The binder covers a patch of the Neodiprion hemolymph lipopolysaccharide-binding protein-like target where a helix lies beside loops bearing hydrophobic and charged side chains. All structures and binding outcomes here are computed predictions, not measurements.

The target sequence: MARFIFIASLCLSLELLQHRTNAHDDAPCLLRGEPVTERDDYTYFSGVGGYKFHHVNKTWFDARLVCEEEGGHLVIVNSADEAQAIISVFKRAKKIHGFRDVAFCGFHDLFREGEYLTIHRQSLEQAGYAIWNKREPNNFDNDQNCGGIHFRGTLHDLKCHSPLEFVCELPDAADYSL

The starting 64-residue minibinder: MKKDLTAEEFFERLAKEEGVSPDISTAKRIKLLTEYAVSQAKKEGYDPKEFKKELIKYLKKKRQ

A model of the two together, with the target as the first chain:
């Protein structure tokens, strides 16, 4: 805790000493406070976040990279309100494209079976939403190590290498600053 | 970030940051861990092909 605060203070001090902040377009770190810009292809829910259902099939690893290239991440469900927002985006995409009932989201147990971590390195309980679909996680053949979400908003354990649709989330800039 | 770390050093840093001891007991798990680590290393400018080759070699040796 104290070390993190010290590093943040040092970052501010280094900006002043290096004159990089006087070039207003060249902030060296997120201390500029610049929020993630709303993308036209994302759906935003006030007080919750921005989400996009990708109707293309990618492995979990490739899906993660796509979300990051868009300035966000594979969706991490933090609350029931967030789950509802994701359900509405998912159902709209399902009506338009006609596809599977599940999509990748941002958790896994790649490092050790049964130890689920979000891509932000939190347990599902710490992230705030750990409501599994019926009979999940079933540790099926140790072949399901990547996270998914059902169109009803419950979690699945899925095969990382099987290409599937996925949901990206754009972070709230206010949360990002802490 | 500089590419000052070997693939081995990068992976060990990654594992420490994740806070979970990697299970490398099977070839399947090594493959999954390698794919994860390659995706992270690519973001830091590593050549994915060379990184993957070196990391698989390291993890197979470490498993023994």

The first design puts arginine in place of Glu18 in helix 1 and threonine in place of Ser39 in helix 2. Glu18 rests on target Phe111 and forms a salt bridge with target Arg121, while Ser39 grazes target Leu65. Predicted affinity decreases sharply, and no reliable binding arrangement emerges. Repulsion from Arg121 is a plausible cause.

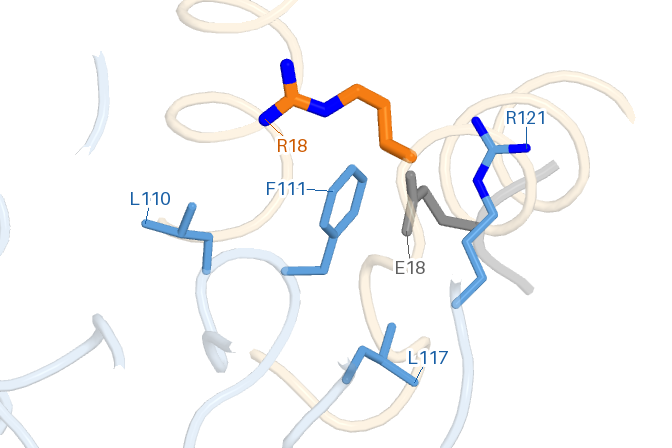
Arginine (orange) in place of Glu18 (gray), overlaid on the earlier pose near target Phe111 and Arg121 (blue). Here and below, any dashes link polar atoms that lie close in one sampled model; a bond that most other predictions lack is treated as absent in the text.

Arginine in place of Glu18 is next paired with phenylalanine in place of Tyr36, which lies against target Phe61, Leu110 and Phe111. The calculation strongly disfavors this design and again cannot place it reliably. Suspicion falls on the shared charge reversal.

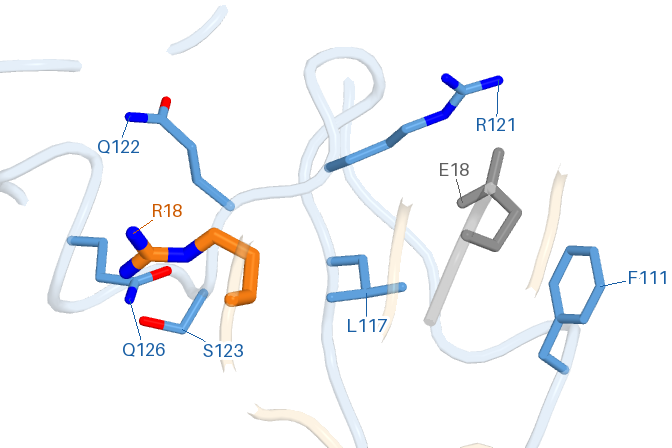
Arginine in place of Glu18, overlaid on the earlier pose beside target Phe111, Leu117 and Arg121.

In helix 2, asparagine in place of Leu32, which touches target Leu110 and Cys160, comes with threonine in place of Ser39, near target Leu65. The pair is predicted to boost binding and becomes the current lead. Asn32 keeps the Leu110 contact and hydrogen-bonds to target His161, while Thr39 settles against Leu65, perhaps through its added methyl group. Either could be responsible.

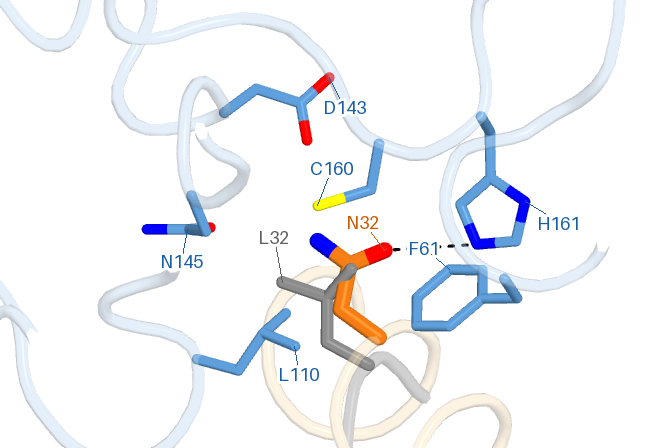
Asparagine in place of Leu32, with target Leu110, Cys160 and His161.

Leucine in place of Asn32 then removes that hydrogen-bonding group, alongside lysine in place of Glu35, which contacts target Phe61 and His161. Predicted affinity decreases steeply, with no dependable pose. Since the starting design accommodates leucine, the lysine is the likelier cause.

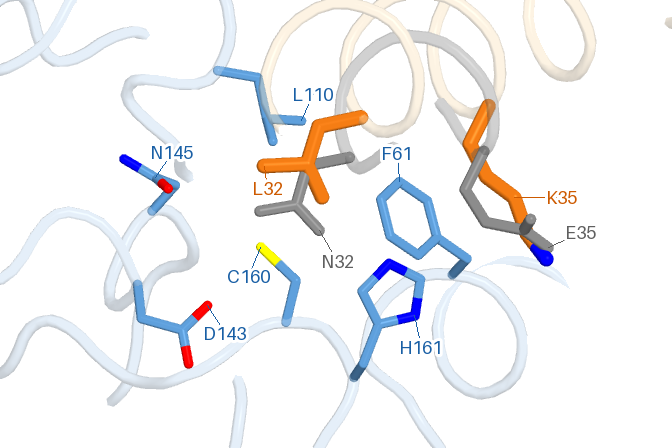
Leucine in place of Asn32 and lysine in place of Glu35, near target Phe61 and His161.

Another design has threonine in place of Asn32, the partner of target Leu110 and His161, and glutamate in place of Gln40, which hydrogen-bonds to target Arg64. It is disfavored by the calculation. Glu40 forms salt bridges with target Arg64 and Arg121, but Thr32 loses the Leu110 contact and the His161 hydrogen bond, which may matter more.

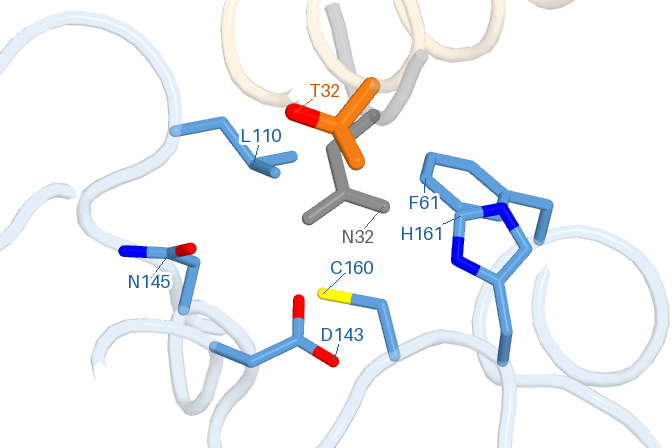
Threonine in place of Asn32, beside target Leu110 and His161.

Binder Arg29 hydrogen-bonds to the target backbone at Asp109 and Leu110 and pairs with target Glu113, while binder Lys31 leans on target His161. Lysine in place of Arg29 with proline in place of Lys31 is predicted to diminish binding. Lys29 keeps the salt bridge but loses the Leu110 bond, suggesting that charge alone cannot replace arginine's branched hydrogen-bonding tip. Pro31 hardly reaches His161 and may also strain helix 2.

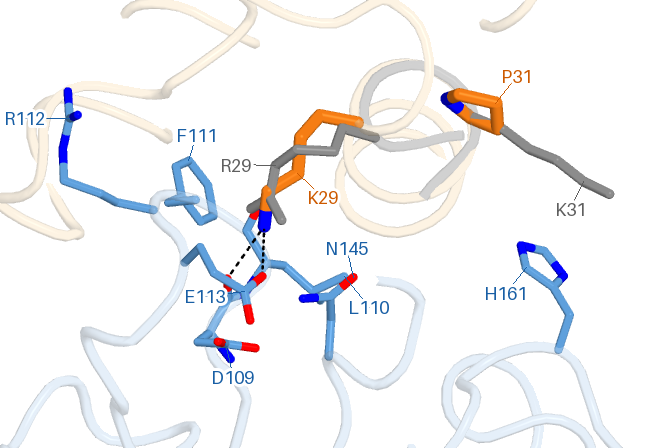
Lysine in place of Arg29 and proline in place of Lys31, with target Asp109, Leu110, Glu113 and His161.

Next come asparagine in place of Lys28, which touches target Asp143, and threonine in place of Leu33, which covers target Leu110 and Phe111. Predicted affinity decreases. New hydrogen bonds to Asp143 and the Leu110 backbone apparently fail to repay the lost hydrophobic packing.

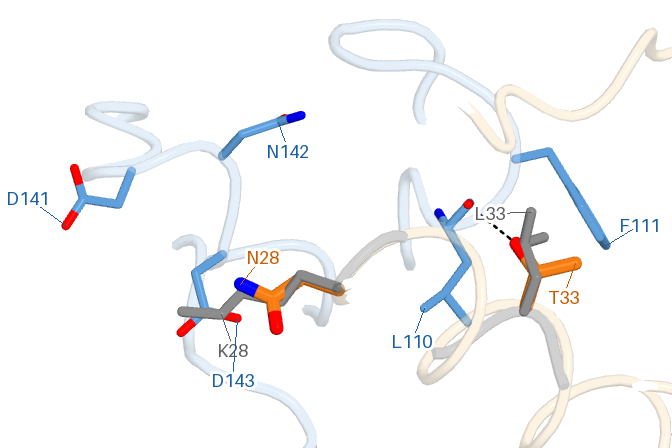
Asparagine in place of Lys28 and threonine in place of Leu33, near target Leu110, Phe111 and Asp143.

Alanine in place of Ser21, a loop residue whose backbone bonds to target Arg112, accompanies phenylalanine in place of Tyr36, now nestled among target Trp60, His108, Leu110 and Phe111. The calculation favors this design, and both substitutions join the current lead. Each position keeps its partners, so the contacts leave the gain unexplained, though neither hydroxyl seems necessary.

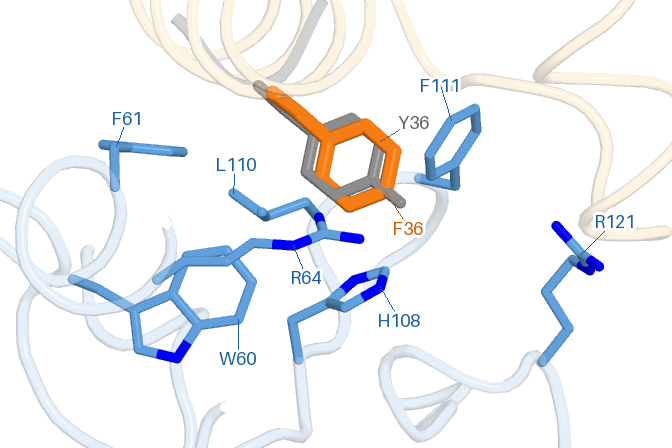
Phenylalanine in place of Tyr36, among target Trp60, His108, Leu110 and Phe111.

Binder Glu18 now lies against target Phe111, Leu117 and Arg121, and binder Lys42 skims target Leu65. With phenylalanine in place of Glu18 and valine in place of Lys42, predicted affinity decreases greatly. Phe18 retains those neighbors, but binder Phe11 and Pro22 lose Phe111, and Val42 makes no lasting contact. The bulky ring may disturb the packing around Phe111.

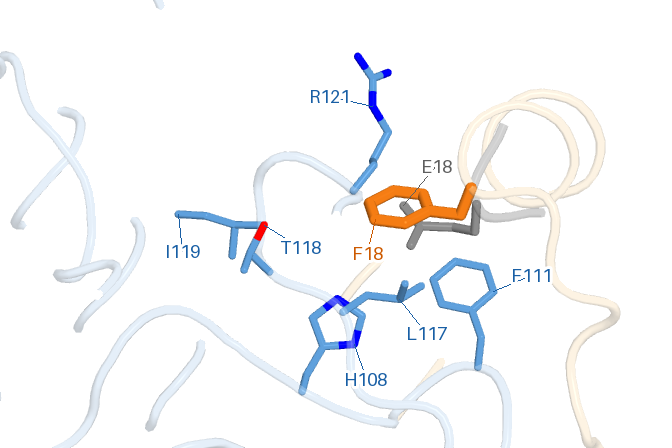
Phenylalanine in place of Glu18, with target Phe111, Leu117 and Arg121.

Proline in place of Val20, a loop residue touching target Phe111, Glu115 and Leu117, is combined with methionine in place of Leu33, which sits on target Leu110 and Phe111. This is predicted to diminish binding. Pro20 gives up Phe111 and Met33 gives up Leu110, so either may fit the hydrophobic patch less well.

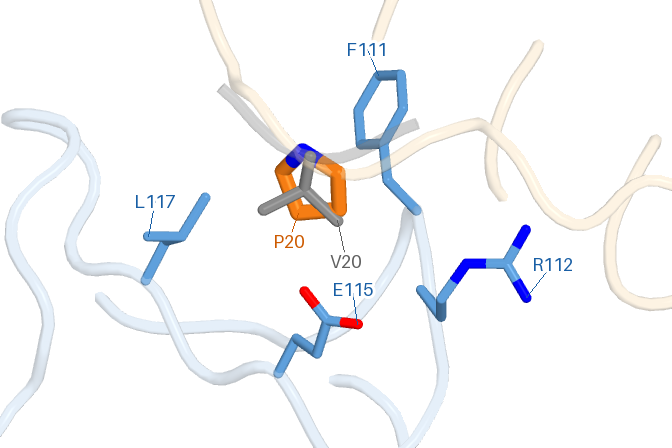
Proline in place of Val20, near target Phe111, Glu115 and Leu117.

Binder Lys43 forms a salt bridge with target Glu68 but sits near positively charged target Arg64. Leucine in place of Lys43, on its own, increases predicted affinity and enters the current lead. Leu43 lies against target Leu65 and Glu68. Nonpolar contact and relief from repulsion probably outweigh the lost salt bridge.

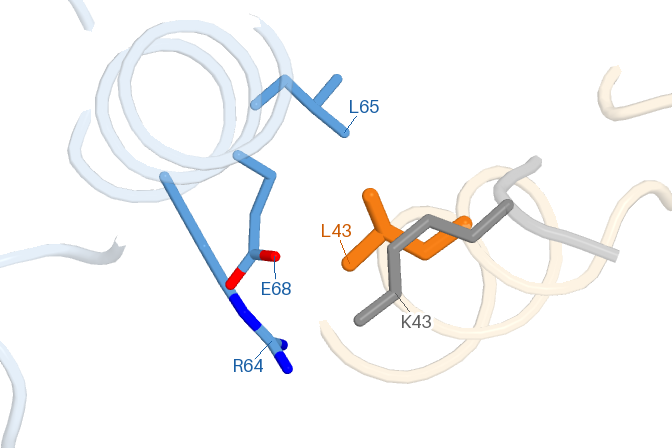
Leucine in place of Lys43, beside target Arg64, Leu65 and Glu68.

Tyrosine in place of Leu14, a neighbor of target Phe111, comes with proline in place of Arg29, which now bonds to the target backbone at Leu110 and Phe111. The calculation heavily disfavors the pair. Tyr14 still touches Phe111, whereas Pro29 has no stable contact. Proline cannot donate those hydrogen bonds and may distort the helix.

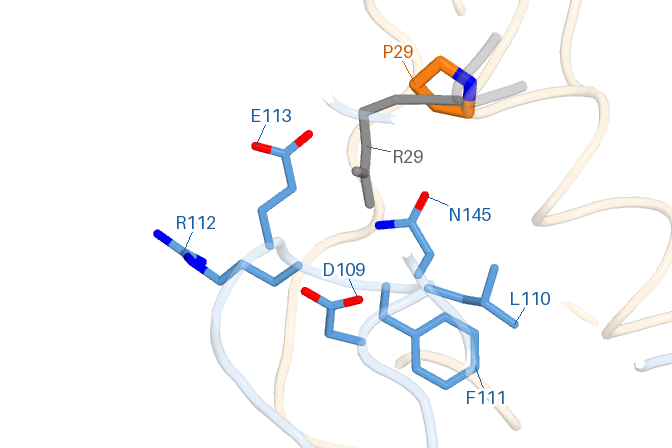
Proline in place of Arg29, by target Leu110 and Phe111.

Arginine in place of Glu18, still against target Phe111, Leu117 and Arg121, is tried with serine in place of Gln40, the partner of target Arg64. Predicted affinity decreases sharply. Ser40 keeps the hydrogen bond, but the binder shifts, and Arg18 pairs with target Glu115 while approaching the like charge of target Arg112. This arginine-flanked site seems to suit neither a positive charge nor a larger side chain.

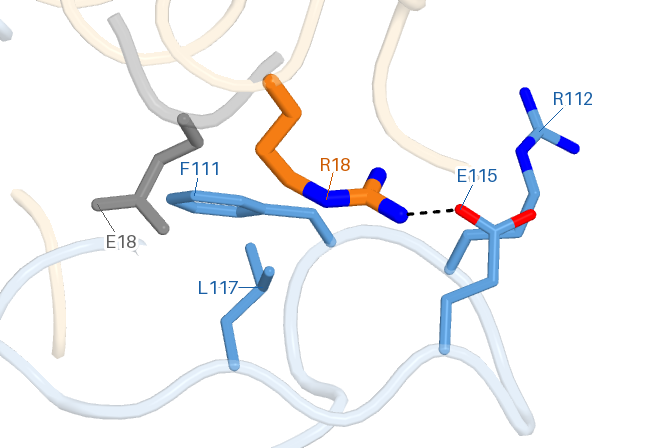
Arginine in place of Glu18, with the earlier binder overlaid on the new pose near target Arg112 and Glu115.

In binder helix 3, arginine in place of Lys61 changes a residue with no persistent target contact. Predicted affinity is essentially unchanged, and the current lead stands. Arg61 also stays off the interface, which probably explains the result.

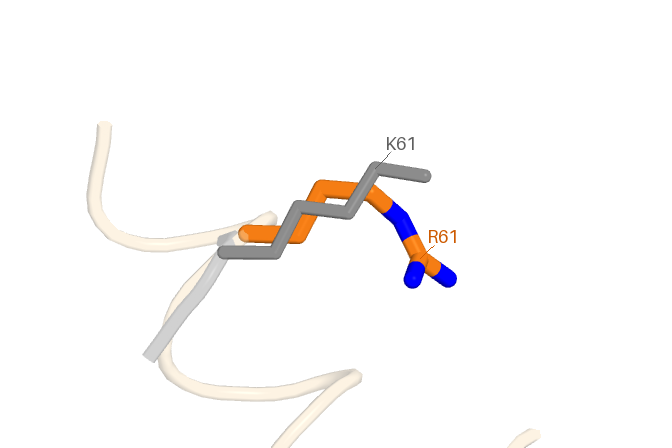
Arginine in place of binder Lys61, with no target residue close enough to show.

Histidine in place of Phe11 alters a helix 1 ring that rests on target Phe111. The substitution is predicted to diminish binding. The smaller, more polar His11 loses that contact, which suggests that this ring packing contributes.

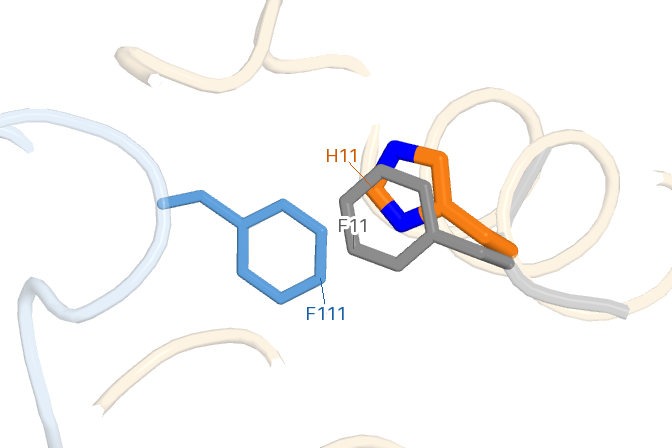
Histidine in place of Phe11, near target Phe111.

Phenylalanine in place of Ala15, which just brushes target Phe111, is paired with valine in place of Arg29, the donor to the target's Leu110 and Phe111 backbone. Predicted affinity decreases greatly. Phe15 reaches Phe111 as binder Phe11 loses it, and Val29 makes no steady contact. Lost backbone bonds would fit every replacement of Arg29, although crowding may add to the cost here.

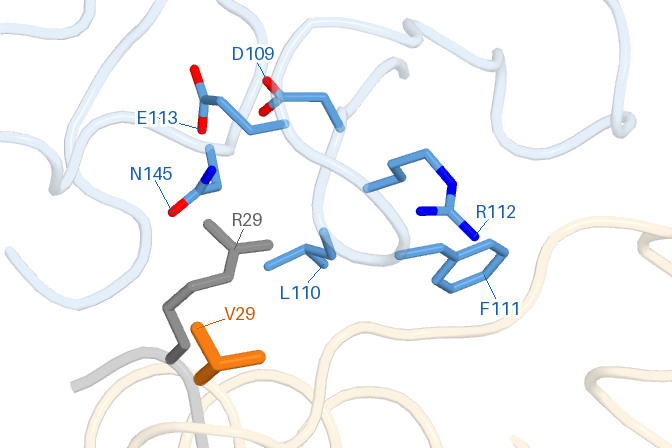
Valine in place of Arg29, by target Leu110 and Phe111.

Proline in place of Ala21, whose backbone bonds to target Arg112, accompanies aspartate in place of Glu35, which touches target Phe61 and His161. Predicted binding stays about level, so neither is kept. Pro21 preserves the backbone bond, and Asp35 touches Phe61 and hydrogen-bonds to His161, apparently an even trade.

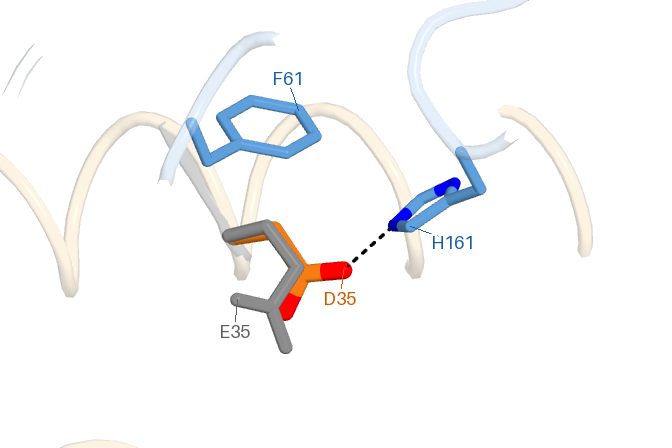
Aspartate in place of Glu35, with target Phe61 and His161.

The best design carries Ala21, Asn32, Phe36, Thr39 and Leu43, and the calculation strongly favors it over the start: MKKDLTAEEFFERLAKEEGVAPDISTAKRIKNLTEFAVTQAKLEGYDPKEFKKELIKYLKKKRQ

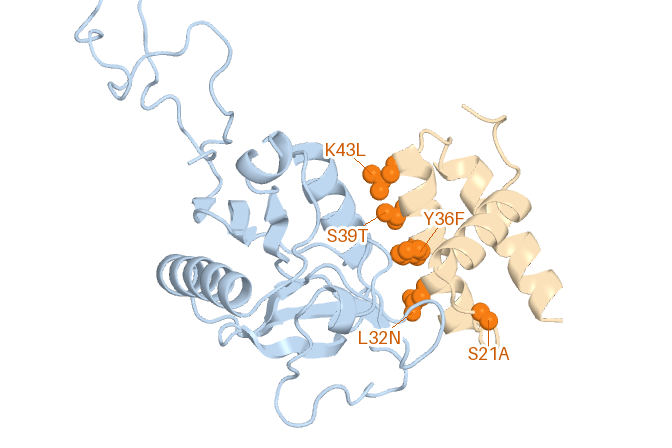
The final complex, with the target pale blue, the binder pale orange and the substituted side chains as orange spheres.

The predictions favor a binder that surrounds target Leu110 and Phe111 with hydrophobic side chains, here Phe11, Leu14, Val20, Pro22, Leu33 and Phe36. They also favor hydrogen bonds to that target loop from Arg29 and the binder backbone at positions 21 and 23. Toward target His161, the preferred binder residues are Asn32 and an acidic residue at 35. Along the target helix, they are Thr39 and Leu43 against Leu65, with Gln40 bonding to Arg64.

The calculation disfavors designs that put arginine or phenylalanine at binder position 18, replace Arg29, reverse the charge at 35, or make positions 11 or 33 polar, even when new salt bridges or hydrogen bonds appear. Of these interface preferences, only those for Phe11 and Leu43 rest on single substitutions, so the others are less certain.